A phenylalanine with a glycine on one side and a tyrosine on the other marks this site on the target, a tail fiber assembly protein from Enterobacterales (the sequence may be one domain of it). Around it lie a lysine- and arginine-rich helix, a shorter helix with both oily and charged residues, and a loop carrying tyrosine and proline. What should a 93-residue minibinder place against each?

Nothing here has been tested at the bench: the structures and the outcomes alike are computed by a structure prediction model.

Target: MKYCALNNGFYRDTTPDDKIPGNVVHISDDEGKRILDSQINGRIQPGDDGFPVLVPYPELTKDERQERAEQKRRSLKSVADTEIEWRQYAVERGKATEEEAAALIAWQDYRLDLMRVDTSKPVWPTPPGEQAS

Starting design, the first baseline: SEEEEIEKIIEEFLNSEMPNAMAQAVQEIFSITKDPKIIAKGFKEIYEFLSIKRLRENFIQIAMNYLEFGLDEDDEGIKAEIKEFLAELLKEQ

Modelled complex:
Amino acid sequence: MKYCALNNGFYRDTTPDDKIPGNVVHISDDEGKRILDSQINGRIQPGDDGFPVLVPYPELTKDERQERAEQKRRSLKSVADTEIEWRQYAVERGKATEEEAAALIAWQDYRLDLMRVDTSKPVWPTPPGEQAS
Amino acid sequence: SEEEEIEKIIEEFLNSEMPNAMAQAVQEIFSITKDPKIIAKGFKEIYEFLSIKRLRENFIQIAMNYLEFGLDEDDEGIKAEIKEFLAELLKEQ
């Protein structure tokens, strides 16, 4: 198998070199498979000699962690908005069951708690109805 | 269904603060399905939750490497569809 350090890319030996954006090094299929199968344990990057190496994943920075928490809050809010919208319409039309009206209140309370989460130190509320964690 | 399993993988990705969460999500998607539409949908969802350019680029690189060797050689049409999709994601940056 071939490895191109320019784009951190792995290629089969049958791939023409003119379709690869840079110089290649040759590695055994066993070594290439070992590296690719180890991506859970480490990030692949070019070494100084142009061969692939595994390095530890960098820890997320504080700003990166907060960005992920803000994305999680947006995703959870989108779910809550959906659950609220149709139940609120059913209540407004006088067609909601008792269960639907109670669930509406629970989803509204949950959404309120979501908007109060400090994304620099998140503590996530539990969604209504014992939905899987 | 494969789509329900993908949604669980996405949920685990969102809840994880582990640095390897992207690699884990990619590997799990390839373990569940060979359907390029389901794979592309899962990859698009992960990509859209990443707003940092470095993380988006790392995700696409991990996906490309698993795609090349995570599917059989007989799946070249499937590989081409997913590669085209990942290339379009890079153009949107």

### F13Q/E73P: helix 1 and a late loop

Problem: In the binder's helix 1, F13 packs on the target's R68 and bonds to it through its backbone. In a loop, E73 packs on the target's R12 and forms a salt bridge with it. What happens with F13Q/E73P?

Solution: The variant scores below the baseline, which stays. The model settles on no reliable placement, so new contacts can't be read. One likely factor is that proline has no charge to offer R12, though the two mutations aren't separated.

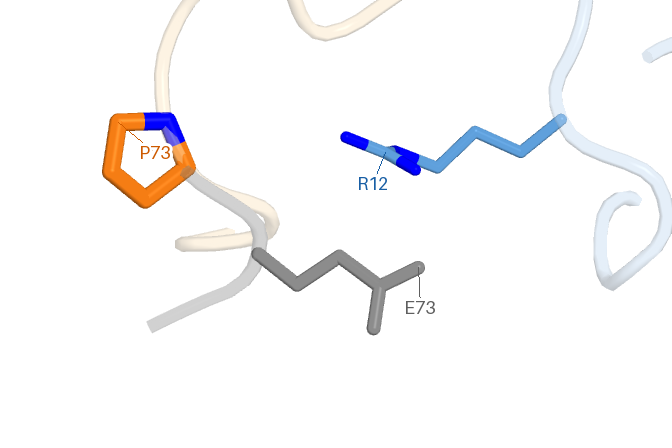
E73P in close-up, with the old side chain gray, the new one orange and the target's R12 blue. Each close-up shows one of several predicted models, with close polar atoms joined by dashes; some don't hold up in repeat predictions, and the text doesn't count them.

### E17D/N20L: the loop after helix 1

Problem: The binder's E17 forms a salt bridge with the target's R65. Its neighbor N20 packs on the target's Y57, and its side chain hydrogen-bonds to the backbone of I40. Does E17D/N20L improve the loop?

Solution: It is expected to hurt, and the baseline holds. The predicted pose is too uncertain to show what replaces the old contacts. Leucine can't make the hydrogen bond that asparagine makes to I40, which may contribute.

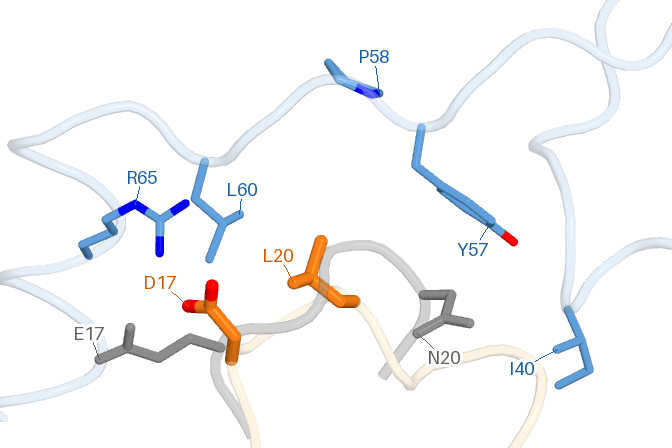
N20L and E17D, laid onto the earlier design's pose, with the target's I40, Y57, P58, L60 and R65.

### S16N/N20Y/N65D: two loop sites and helix 4

Problem: S16 bonds through its backbone to the target's R68, N20 contacts I40 and Y57 as before, and N65, in the binder's helix 4, packs on the target's L36. What does S16N/N20Y/N65D do?

Solution: A predicted loss; nothing is carried forward. Again the model gives no trustworthy interface. N65D would set a negative charge beside oily L36, a plausible cost, but any of the three could be responsible.

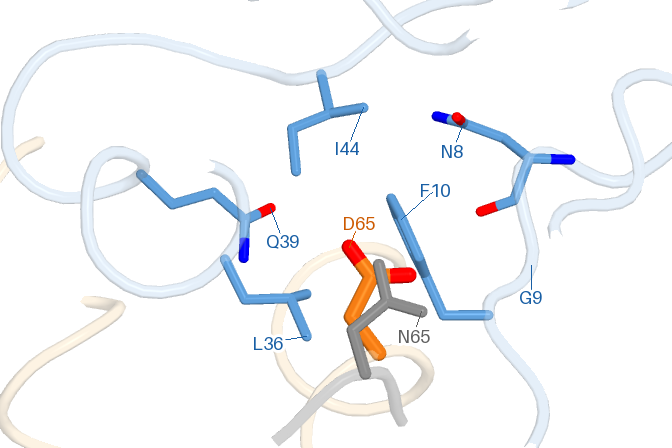
N65D, with the target's N8, G9, F10, L36, Q39 and I44.

### S16M/Q61A/Y66E: helix 4 again

Problem: S16 still makes its backbone bond to the target's R68. In helix 4, the side chain of Q61 hydrogen-bonds to the backbone of the target's N8, and Y66 packs on Q39. Can S16M/Q61A/Y66E do better?

Solution: By the score this variant is inferior, so the baseline is unchanged. Its pose is not confidently predicted. Alanine has no polar group with which to replace Q61's hydrogen bond, one probable weakness among three mutations.

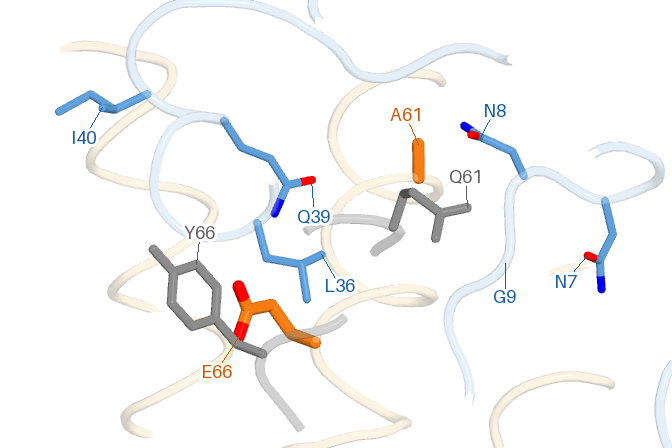
Y66E and Q61A, with the target's N7, N8, G9, L36, Q39 and I40.

### L55E/Q61N/F69I: three positions on helix 4

Problem: L55 has no lasting target contact. Q61 bonds to the backbone of N8, and F69 packs on the target's M1, F10, R12 and L36. What follows from L55E/Q61N/F69I?

Solution: The variant scores above the baseline and replaces it, with all three mutations kept. E55 forms a salt bridge with the target's R68. N61 bonds to the backbone of N7 and N8 and to N8's side chain. I69 keeps M1, F10 and L36 but gives up R12. Nearby, N65 now bonds to the backbone of N8 and F10, while E68 loses its salt bridge with R12. The new opposite-charge pair at R68 probably helps, but the gain belongs to the set.

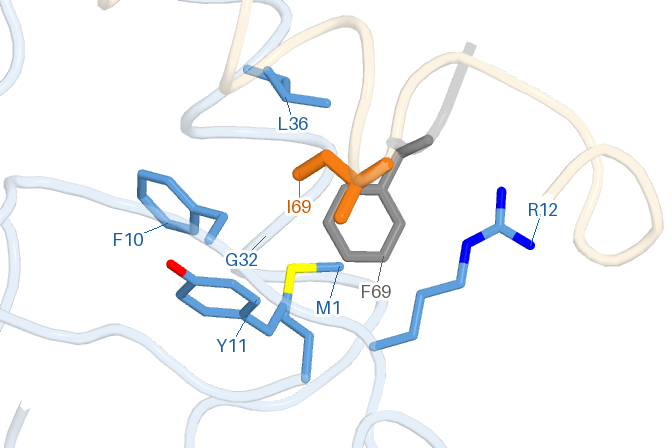
F69I, with the target's M1, F10, Y11, R12, G32 and L36.

### N65Y/D72W: larger rings near the strand

Problem: In the new baseline, N65's side chain bonds to the backbone of the target's N8 and F10 and packs on F10. D72, in a loop, only grazes R12. Is there room for N65Y/D72W?

Solution: The predicted loss is large, and the baseline stays. No dependable pose emerges. Tyrosine is much bulkier than the asparagine it replaces and may not fit where N65 makes its bonds; D72W could also be at fault.

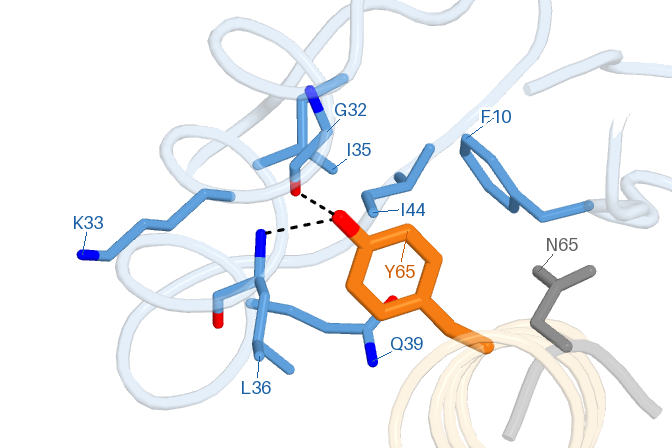
N65Y, with the target's F10, G32, K33, I35, L36, Q39 and I44.

### E17D/N20G: the first loop revisited

Problem: E17 no longer has a steady partner on the target. N20 bonds to the backbone of I40 and packs on I40 and Y57. What if E17D comes with N20G, which removes the side chain at position 20?

Solution: This variant scores far above the baseline and becomes the new one. D17 finds no steady contact, and G20 only lightly meets Q39, I40 and Y57. Elsewhere, Q27 packs on the target's D37, Y66 hydrogen-bonds to D37, and I69 gains a backbone bond to R12; N15 loses its bond to K72. Glycine's small size may let the binder settle closer, though the contacts don't fully explain so large a gain.

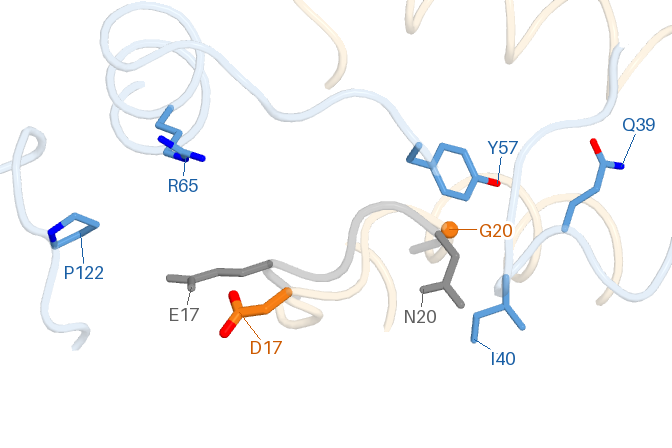
N20G and E17D, with the target's Q39, I40, Y57, R65 and P122.

### N15L/Y47F/S51V: facing the long helix

Problem: N15 lightly touches the target's K72 and L76. Y47 has no steady contact. S51 hydrogen-bonds to E67 and packs on it. Would N15L/Y47F/S51V serve this surface better?

Solution: It is superior by the score, and all three mutations go forward. L15 packs on L76 and P127 and bonds to K72 through its backbone. V51 packs on E67 and Q71 without the old hydrogen bond, and F47 still touches nothing steadily. D17 now pairs with K72. Leucine's oily side chain suits L76 and P127, a likely part of the gain.

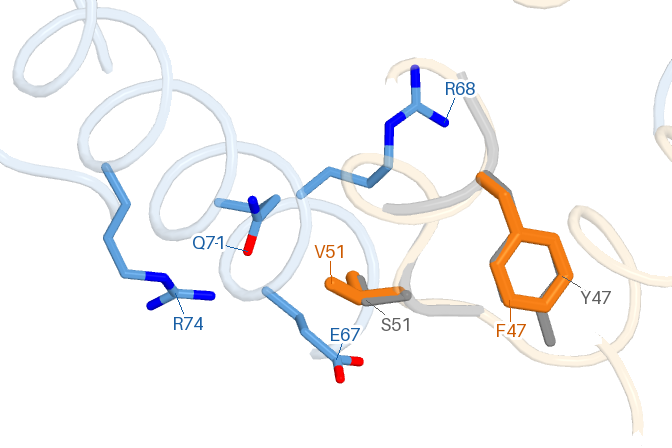
S51V and Y47F, with the target's E67, R68, Q71 and R74.

### F49Y/R54F: an aromatic and an arginine

Problem: F49 packs on the target's Q71, K72 and S75. R54 packs on P58 and forms a salt bridge with E64. How does F49Y/R54F fare?

Solution: Far below the baseline, which is kept. Y49 makes only weak contact with R68 and Q71, and F54 packs on Y57 instead. L15 also loses its backbone bond to K72. Phenylalanine can't answer E64's negative charge, which probably accounts for some of the loss.

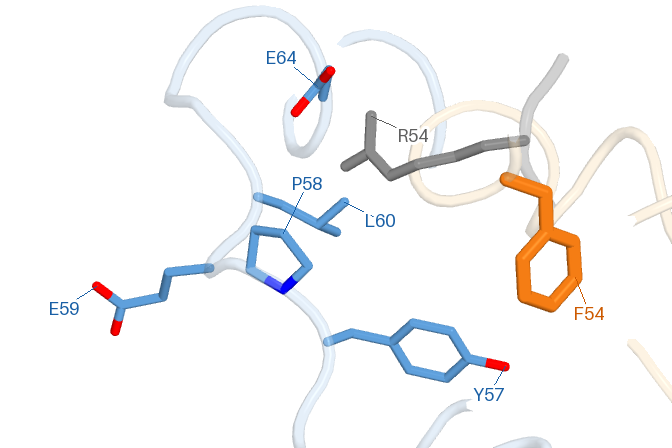
R54F, with the target's Y57, P58, E59, L60 and E64.

### D17G/Y66F/E73S: three polar groups trimmed

Problem: D17 pairs with the target's K72. Y66 packs on L36 and hydrogen-bonds to L36's backbone and to D37. E73 now bonds to T14 and packs on it. Are these groups needed, or will D17G/Y66F/E73S do?

Solution: The variant is expected to hurt badly, and the baseline remains. The interface can't be modelled with confidence. Glycine leaves K72 without its charged partner, a reasonable suspect, but the three mutations are not told apart here.

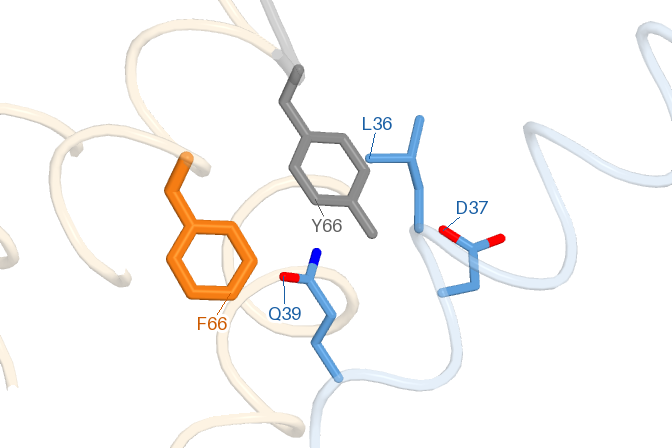
Y66F, laid onto the earlier design's pose, with the target's L36, D37 and Q39.

### P19L/F49Y/E73Q: milder swaps

Problem: P19 packs on the target's Y57, F49 on Q71, K72 and S75, and E73 bonds to T14. Does P19L/F49Y/E73Q keep what matters?

Solution: By the score it is far inferior, so nothing is adopted. L19 packs on Y57 and L60, and Y49 keeps all of F49's partners. Q73 loses T14 and just grazes R12. That loss may matter, yet it seems too small to explain the drop.

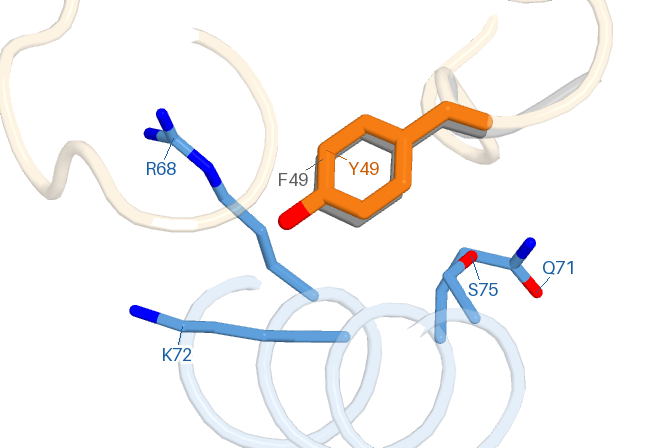
F49Y, with the target's R68, Q71, K72 and S75.

### G20W/R54Y: bulk in the loop, a ring on helix 4

Problem: G20 lies lightly against the target's Q39, I40 and Y57, while R54 packs on P58 and pairs with E64. What does G20W/R54Y change?

Solution: A large predicted loss; the baseline is untouched. The model can't place this variant reliably. Tyrosine lacks the positive charge that pairs with E64, and that probably counts against it, alongside whatever tryptophan does at position 20.

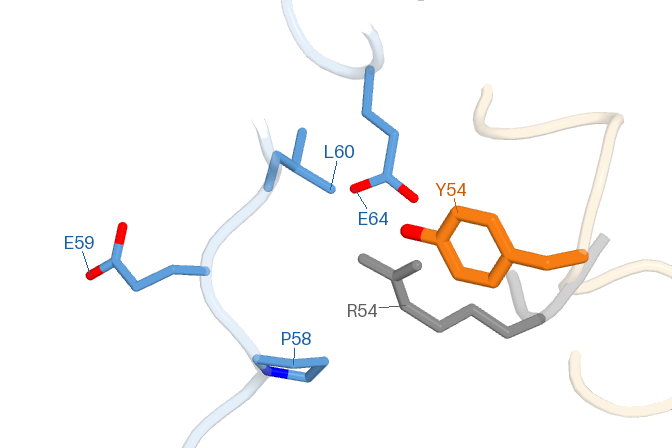
R54Y, laid onto the earlier design's pose, with the target's P58, E59, L60 and E64.

### V51D/N61W: both ends of the interface

Problem: V51 packs on the target's E67 and Q71. N61 bonds to the backbone of N7 and N8 and to N8's side chain. Can V51D/N61W improve on them?

Solution: The variant scores below the baseline, which stands. D51 gains a salt bridge with R74 and a backbone bond to Q71. W61 still bonds to N8's backbone and packs on N8 and I44, but loses N7. F49 no longer packs on Q71 or K72, and this lost packing may outweigh the new salt bridge.

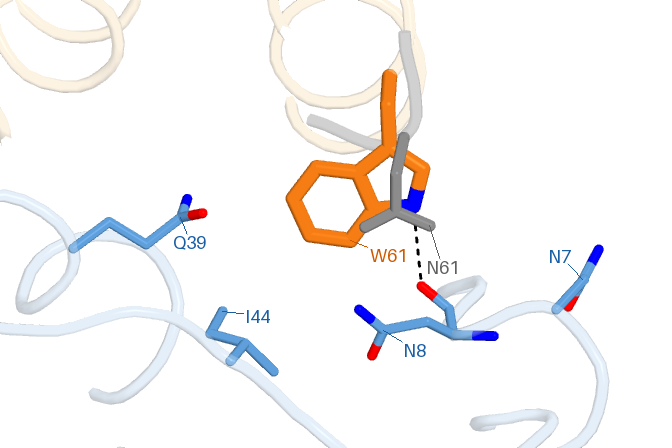
N61W, with the target's N7, N8, Q39 and I44.

### Q27L/Y66F: around D37

Problem: Q27, in the binder's helix 2, packs on the target's D37. Y66 hydrogen-bonds to D37 and to L36's backbone, and packs on L36. What happens when Q27L/Y66F makes both less polar?

Solution: Practically level with the baseline, so the mutations are not carried forward. L27 hardly meets D37, and F66 keeps only its packing on L36. That packing may be what Y66 mainly supplies, unless the two mutations offset each other.

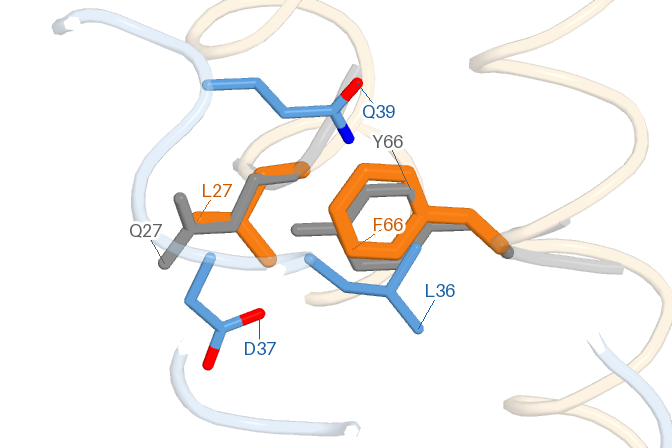
Y66F and Q27L, with the target's L36, D37 and Q39.

### Q27K/G70D: adding charge

Problem: Q27 packs on the target's D37, and G70, in helix 4, lightly touches R12. What does Q27K/G70D bring?

Solution: A predicted gain, and both mutations join the baseline. K27 still packs on D37, and D70 forms a salt bridge with the target's K33. Some contacts go, among them Q24's packing on I40 and E68's backbone bond to R12. Each new charge is opposite to its neighbor's on the target, which probably favors the pair.

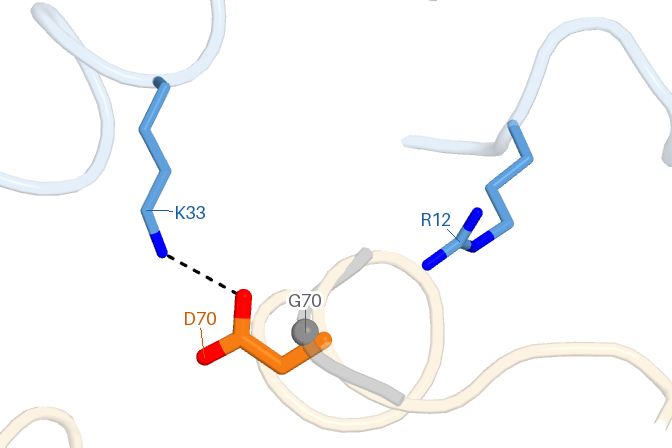
G70D, with the target's R12 and K33.

### K8I/P19D/I69Q: testing the oily patch

Problem: K8 has no steady contact, and P19 packs on the target's Y57. I69 packs on M1, F10, Y11, R12 and L36 and bonds to R12 through its backbone. Will K8I/P19D/I69Q help?

Solution: It is inferior by the score, and the baseline is retained. D19 keeps Y57 and adds a salt bridge with R68, and I8 touches nothing steadily. Q69 bonds to F10's backbone but packs only on M1. Polar glutamine is probably a poor match for this largely oily patch.

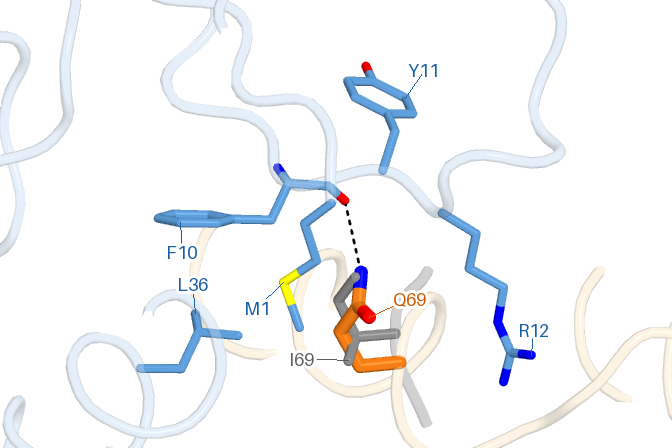
I69Q, with the target's M1, F10, Y11, R12 and L36.

### The best design

The overall best is the baseline set by Q27K/G70D, which also carries L55E/Q61N/F69I, E17D/N20G and N15L/Y47F/S51V. It is predicted to be far superior to the start, with a confident interface.

Final design: SEEEEIEKIIEEFLLSDMPGAMAQAVKEIFSITKDPKIIAKGFKEIFEFLVIKRERENFINIAMNYLEIDLDEDDEGIKAEIKEFLAELLKEQ

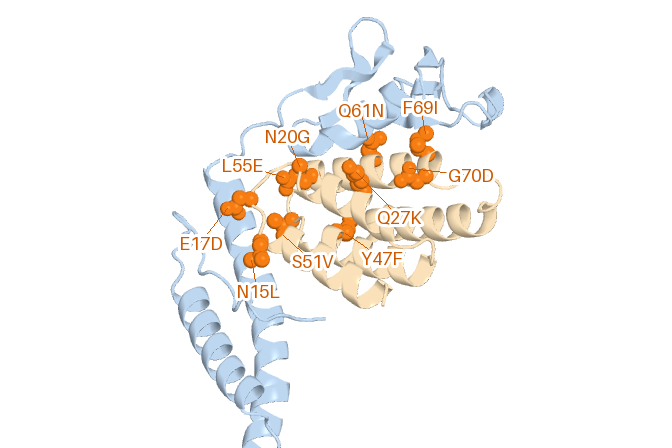
The whole final complex, with the target pale blue, the binder pale orange and the side chains that differ from the start as orange spheres.

### What this target wants from a binder

The predictions favor an oily, branched side chain at position 69, against the target's M1, F10 and L36; glutamine there came with a loss. Beside it, asparagines at 61 and 65 suit the backbone of N7, N8 and F10, and every replacement tried from those asparagines came in a losing variant. Position 66 seems to need packing on L36 more than its hydroxyl, though that rests on paired mutations.

Along the target's long helix, leucine at 15 suits L76 and P127, and phenylalanine at 49 is the safer choice, since tyrosine appeared only in poor variants. Charges should oppose the target's: arginine at 54 for E64, glutamate at 55 for R68, aspartate at 17 for K72 and at 70 for K33. Both aromatic replacements of R54 came with large losses.

At position 20, glycine is favored, while leucine, tyrosine and tryptophan all sat in losing variants. What to avoid, then, is bulk in that loop, and the loss of a charge that already has a partner. Most mutations were tried in company, so these are leanings, not proofs.